# A nanobody against a Pseudomonas acyl carrier protein

A helical glutamine, flanked by charged side chains and a hydrophobic patch, marks this site on the acyl carrier protein of an unclassified Pseudomonas. The binder is a nanobody. All structures and binding effects here are computed, not measured.

Target sequence: MDILSVELEIDRQVICVLAATLFVGRRQVEVESRLVEDLYMDSISMVEVVMALNEMFGIELSESGVEEWKTVKDICILVREMSLMR

Starting nanobody: QVQLVESGGGSVQAGGSLRLSCAASGSTSSIKAYGWFRQAPGKEREGVAALNKVTDSTYYANSVKGRFTVSLDNAKNTVYLQMNSLKPEDTALYYCAAAKRLQVYYLEPENYDYWGQGTQVTVSA

Predicted complex (target, then binder):
């Protein structure tokens, strides 16, 4: 399986976790979606998302990486890094 | 704590069909994926088919694509493997497995946390 297929699989899974955690439809969550402006995330929902991603993927996302998140793509990149480094 | 119990194995002639079942019990809400694996005598356990509960995606080994179908009945917590056009090379002990975490590779046995005891499939020429 090539790198692009692996990354797309991780991205698809991230999108599903975000949609479930934020109680929105999967089609409302896109790689380009802005976390605050499009998905209306606040500090509470950000904590819930970090907790969900850590539990679902079995990883530990750091606070410094999380603070720089602006889009779903930013989340996908970090989850890819944490999942592939295991 | 998850228990997996396979059933539906047996003997069949080449070209035949079998349907395997795997009943999951216990803390099944923690399961993120199910996988079917097989092991022939003297060979390593290999991934056959898997289903991601979060995305509803399915995955197949190249050797079984188009012949096998994995599916899930959420109400019964039972995963199935429909095996069509069976070949002698499909003869093996088939295992059901479940994973607690989302993965990158769903046909790798190391990524699964719970395992059944297996059900034998024998395909005669």

Numbering runs sequentially along each chain, without an antibody scheme. The glutamine is target Q13, which hydrogen bonds with binder N52 in CDR2 and with Y106 and the backbone of Q103 in CDR3. Target V6, I10, M56 and F57 supply hydrophobic surface. Every swap is in the binder and is judged against the current lead, initially the starting nanobody.

## Trial 1

Q: What does T55H do in CDR2?

A: It is computed to be strongly unfavorable. T55 rests against target R12, Q13 and C16, whereas the histidine variant has no reliable pose. The ring may fit this helix surface less well than a small, branched threonine.

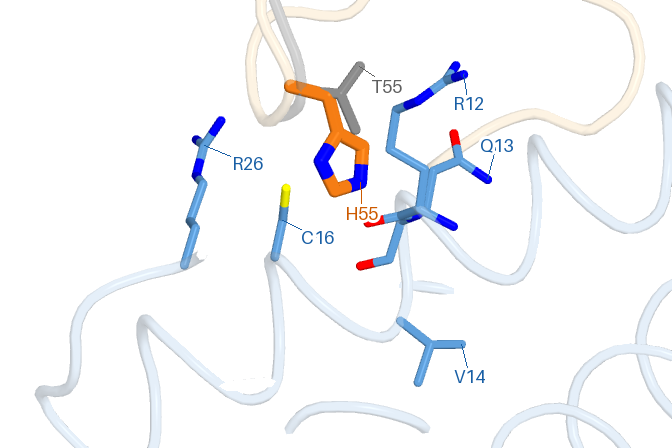
T55H overlaid on the earlier pose near target R12, Q13 and C16, with the old side chain gray, the new one orange and target residues blue. Only one of the repeated predictions is pictured each time, with dashes for its possible hydrogen bonds; the text goes by what most predictions agree on, which may be fewer bonds.

## Trial 2

Q: How do S57R in CDR2 and Q103R in CDR3 fare together?

A: The pair is computed to be favorable and becomes the current lead. S57 only grazes target R12, while R57 lies against it, despite their like charges, and forms a salt bridge with target E9. R103 keeps the backbone hydrogen bond to target Q13.

Binder R101 also gains a salt bridge with target E55 and a hydrogen bond to its backbone, and is no longer near the like charge of target R86. Better charge pairing may explain the gain, but neither swap can be credited alone.

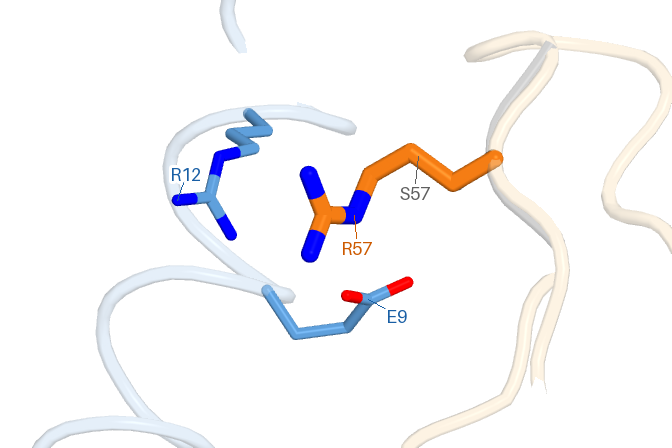
S57R with target E9 and R12.

## Trial 3

Q: What follows from L102N in CDR3?

A: The swap is computed to be highly unfavorable. L102 nestles against target Q13, M56 and F57, and its backbone hydrogen bonds to that of M56. Asparagine, which yields no dependable pose, is similar in size but polar, so it probably suits this greasy patch poorly.

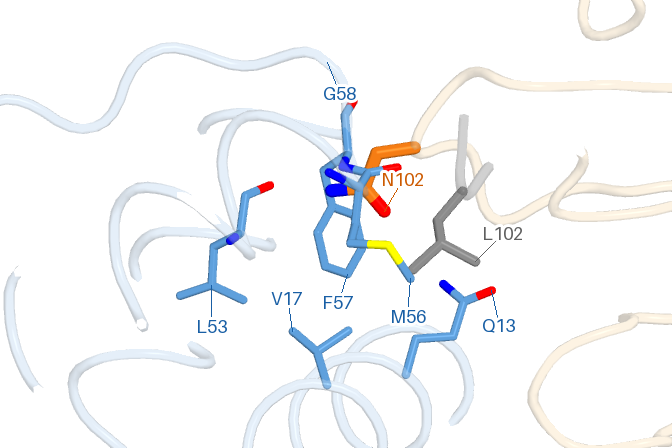
L102N overlaid on the earlier pose near target Q13, M56 and F57.

## Trial 4

Q: How does N52D in CDR2 compare?

A: It is computed to be very unfavorable. N52 hydrogen bonds to target Q13, but the aspartate variant cannot be placed with certainty. Aspartate lacks the amide's hydrogen bond donor and brings negative charge near target E9, and either could matter.

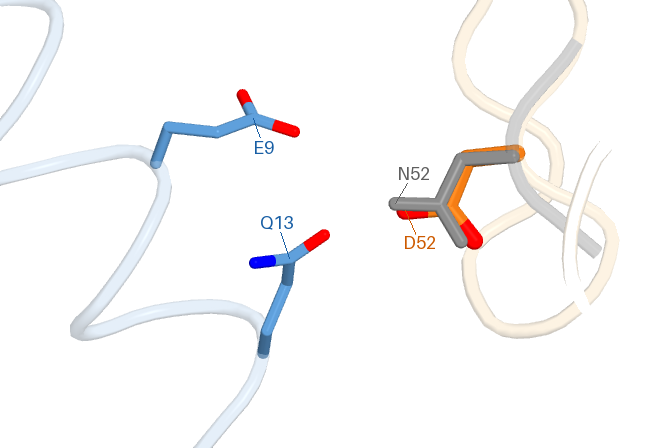
N52D overlaid on the earlier pose near target E9 and Q13.

## Trial 5

Q: What is the effect of R57F in CDR2?

A: The effect is computed to be unfavorable. Phenylalanine still leans on target R12 and removes the clash of like charges, but it forfeits the salt bridge with target E9. That pairing seems to outweigh the repulsion in the current lead.

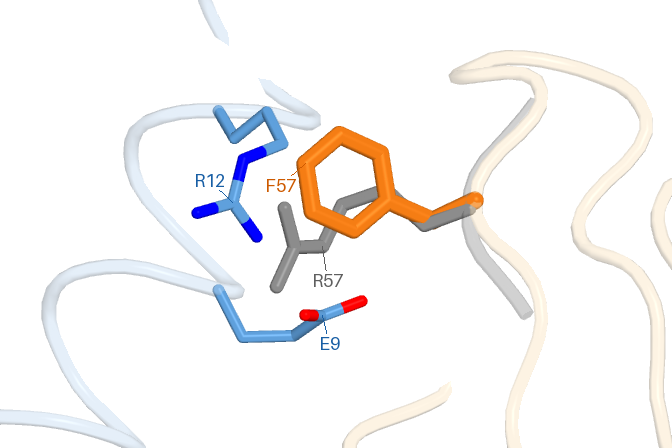
R57F with target E9 and R12.

## Trial 6

Q: How does L102R fare in CDR3?

A: Arginine here is computed to be strongly unfavorable. Leucine's fit against target Q13, M56 and F57 gives way to an uncertain pose. A long, charged side chain is probably costly to bury on this patch.

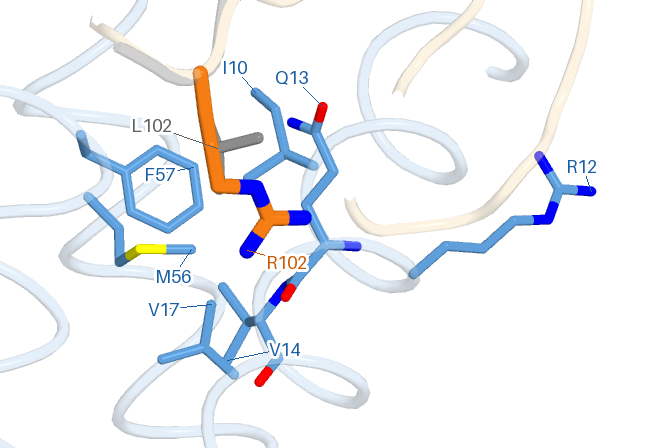
L102R overlaid on the earlier pose near target Q13, M56 and F57.

## Trial 7

Q: What comes of Y106G in CDR3?

A: This swap is computed to be unfavorable by a wide margin. Y106 hydrogen bonds to target Q13, and no trustworthy pose emerges without it. Glycine removes the whole side chain and may also loosen the loop.

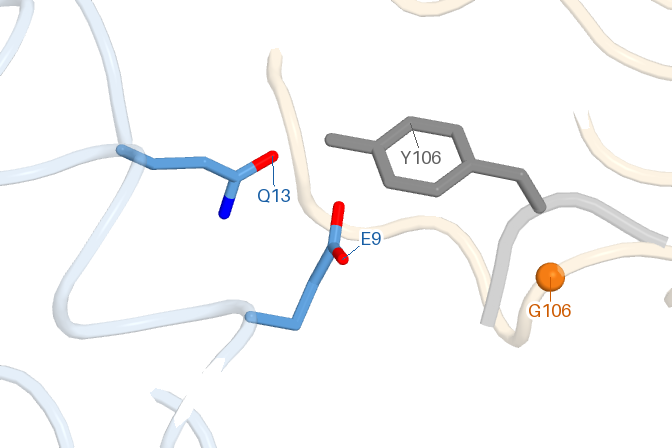
Y106G overlaid on the earlier pose near target E9 and Q13.

## Trial 8

Q: What does T55N do in CDR2?

A: Asparagine is computed to be highly unfavorable, and the binder's placement becomes uncertain. The amide is more polar than threonine and branches farther out, so it may not reproduce the close fit against target R12, Q13 and C16.

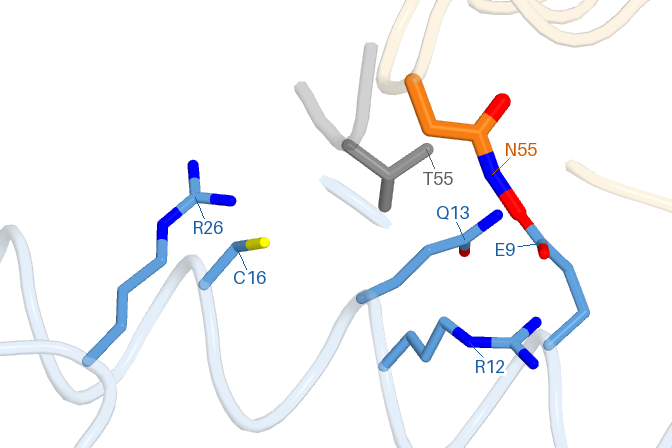
T55N with target R12, Q13 and C16.

## Trial 9

Q: How does Y105F in CDR3 compare?

A: The change is computed to be very unfavorable. Y105 lies on target M1 and V6, and the phenylalanine variant has no reliable pose. Only a hydroxyl is removed, and it has no identified hydrogen bond to the target, so the contacts do not explain this result.

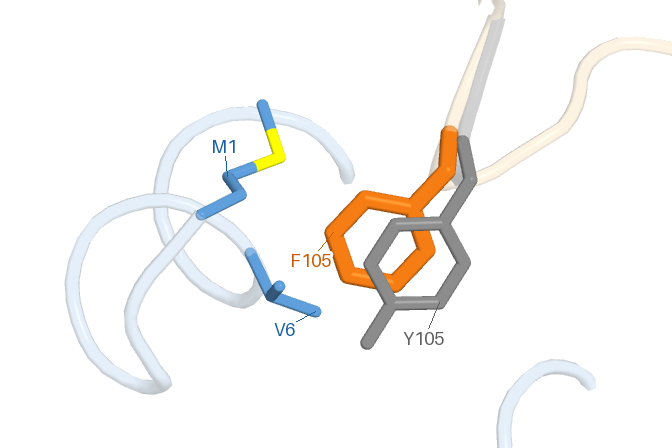
Y105F overlaid on the earlier pose near target M1 and V6.

## Trial 10

Q: What follows from T55S in CDR2?

A: Serine is computed to be strongly unfavorable and leaves the pose in doubt. It keeps threonine's hydroxyl but lacks the methyl group. With histidine and asparagine also losing, the surface at target R12, Q13 and C16 appears to need threonine's particular shape.

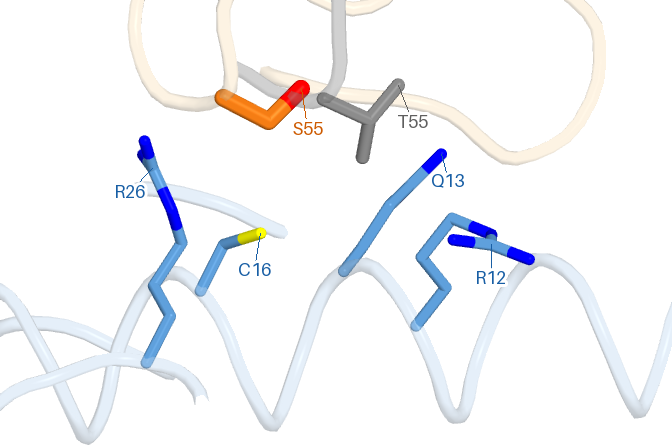
T55S with target R12, Q13 and C16.

## Trial 11

Q: What is the effect of R57Y in CDR2?

A: It is computed to be unfavorable. Tyrosine stays against target R12 and adds a hydrogen bond to it, but the salt bridge with target E9 disappears. As with phenylalanine, contact with R12 apparently cannot make up for that loss.

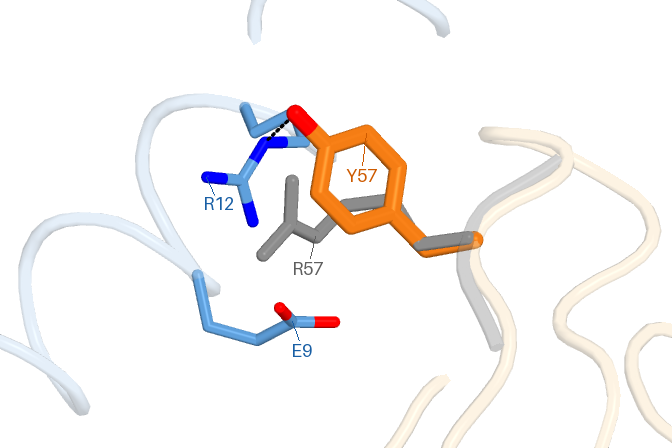
R57Y with target E9 and R12.

## Trial 12

Q: How does R101Y fare in CDR3?

A: Tyrosine is computed to be favorable, and this variant becomes the current lead. R101's salt bridge with target E55 and its hydrogen bond to that residue's backbone both vanish, while contact with target F57 and G58 persists. A flat ring may cover this surface better than a flexible arginine, though the contacts alone do not show why.

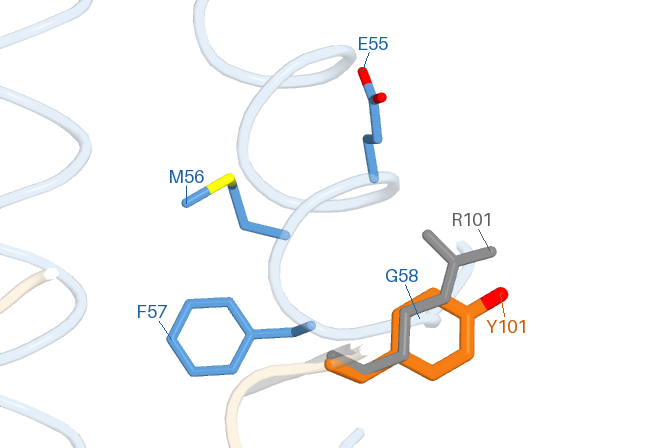
R101Y with target E55, F57 and G58.

## Trial 13

Q: What comes of Y105D in CDR3?

A: The swap is computed to be favorable and is carried forward in the current lead. D105 touches target M1 but, unlike tyrosine, not V6. Binder Y106 now also presses against target Q13, while binder R57 loses its salt bridge with target E9.

The loop may have settled differently. Since aspartate and tyrosine both fare better than phenylalanine, position 105 may prefer a polar group, although phenylalanine was tried in an earlier design.

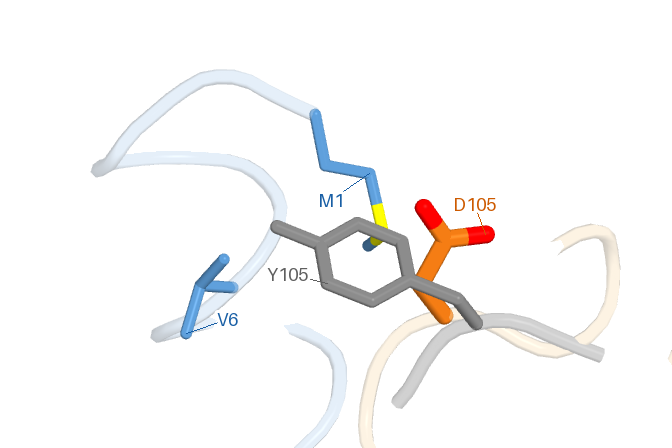
Y105D with target M1 and V6.

## Trial 14

Q: How do R57Q in CDR2 and L102Y in CDR3 fare together?

A: Together they are computed to be highly unfavorable, with no dependable pose. Glutamine removes the positive charge resting beside target R12, and tyrosine replaces the leucine seated on target Q13, M56 and F57. This trial alone cannot separate their effects.

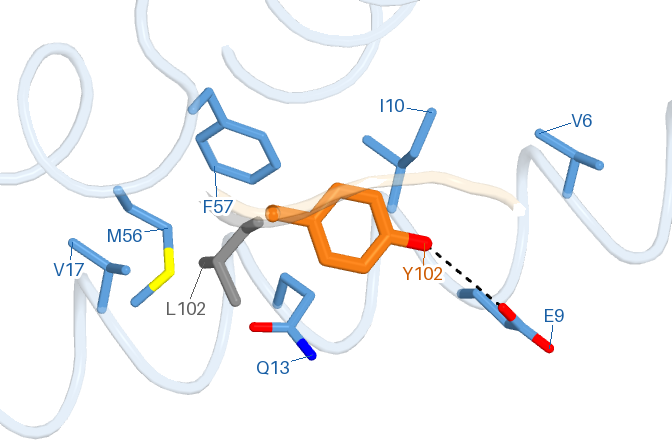
L102Y with target Q13, M56 and F57.

## Trial 15

Q: What does L102Y do by itself?

A: It is computed to be very unfavorable, and the pose is again uncertain. A bulky ring with a polar tip probably cannot take leucine's place against target Q13, M56 and F57. This swap is enough to account for the previous loss, so the effect of R57Q remains unknown.

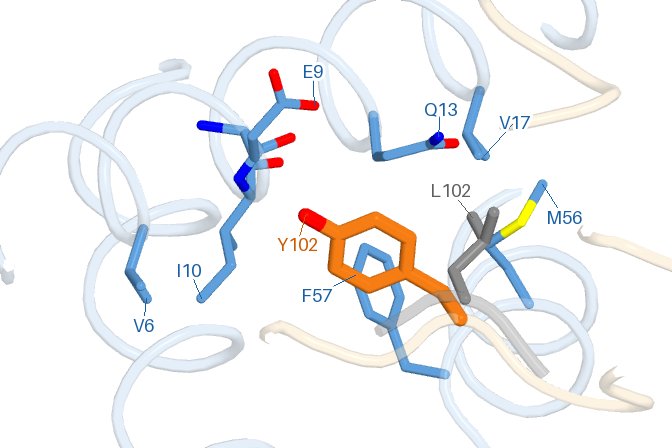
L102Y with target V17, M56 and F57.

## Trial 16

Q: How does Y101N in CDR3 compare?

A: Asparagine is computed to be unfavorable. It keeps contact with target F57 and G58 and adds a hydrogen bond to the backbone of target E55. Salt bridges form from binder K32 to target E55 and from binder R57 to target E9, while binder Y106 no longer presses against target Q13.

Both arginine and asparagine bond to E55 yet trail tyrosine, which suggests that aromatic coverage matters more here than polar bonds.

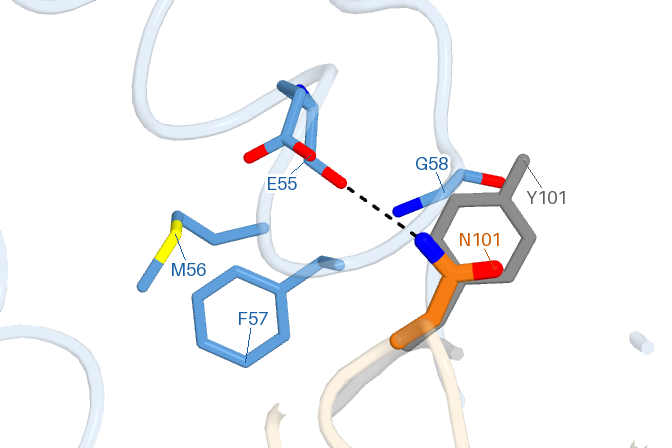
Y101N with target E55, F57 and G58.

## Trial 17

Q: What follows from L102F and R103L, both in CDR3?

A: The pair is computed to be strongly unfavorable. F102 keeps leucine's contacts, including the backbone hydrogen bond, and also reaches target V17. L103 loses the backbone hydrogen bond to target Q13 and only brushes Q13 and E9.

Binder T55 loses contact with target R12 and Q13, and binder D105 with target M1, although the K32–E55 and R57–E9 salt bridges form. A weakened hold around Q13 is a plausible cause, but neither swap can be blamed alone.

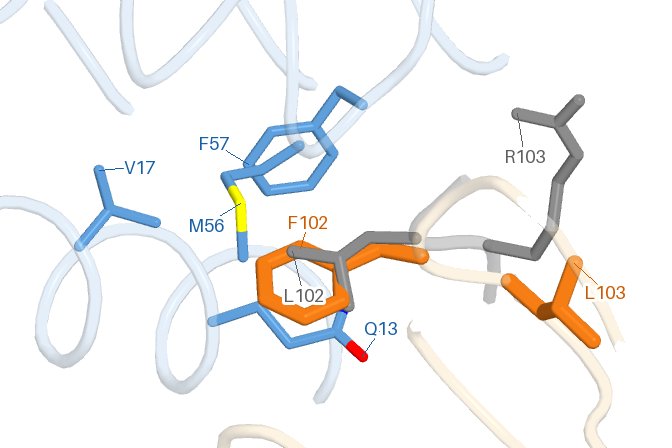
L102F and R103L with target Q13, V17, M56 and F57.

## The resulting design

The best design comes from trial 13 and carries S57R, R101Y, Q103R and Y105D. It is predicted to bind far better than the starting nanobody, and its interface is modelled with confidence.

Final nanobody: QVQLVESGGGSVQAGGSLRLSCAASGSTSSIKAYGWFRQAPGKEREGVAALNKVTDRTYYANSVKGRFTVSLDNAKNTVYLQMNSLKPEDTALYYCAAAKYLRVDYLEPENYDYWGQGTQVTVSA

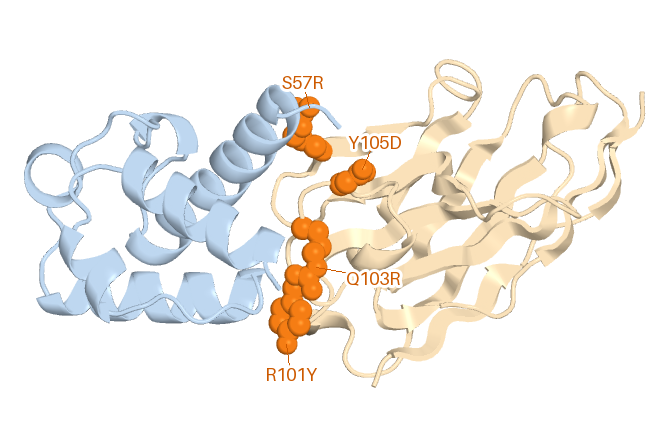
The whole final complex, with the target pale blue, the binder pale orange and side chains that differ from the start as orange spheres.

## What this target wants

The predictions favor surrounding target Q13 with hydrogen bonds from binder N52, Y106 and the backbone at 103, with threonine at binder position 55 fitted against the same helix. They favor leucine at 102 on target M56 and F57, and tyrosine at 101 over target F57 and G58. Binder V54, Y59 and V104, never varied, add contacts with target R26 and M56, E9, and V6 and I10, respectively.

Aspartate is the preferred residue tried at binder position 105. Arginine beats aromatic rings at 57, although those comparisons involve a salt bridge that the final design lacks.

The predictions argue against polar or charged replacements at 102, histidine, asparagine or serine at 55, aspartate at 52, glycine at 106 and phenylalanine at 105. Extra salt bridges alone do not ensure better predicted binding, and a close fit around target Q13, M56 and F57 appears to matter more.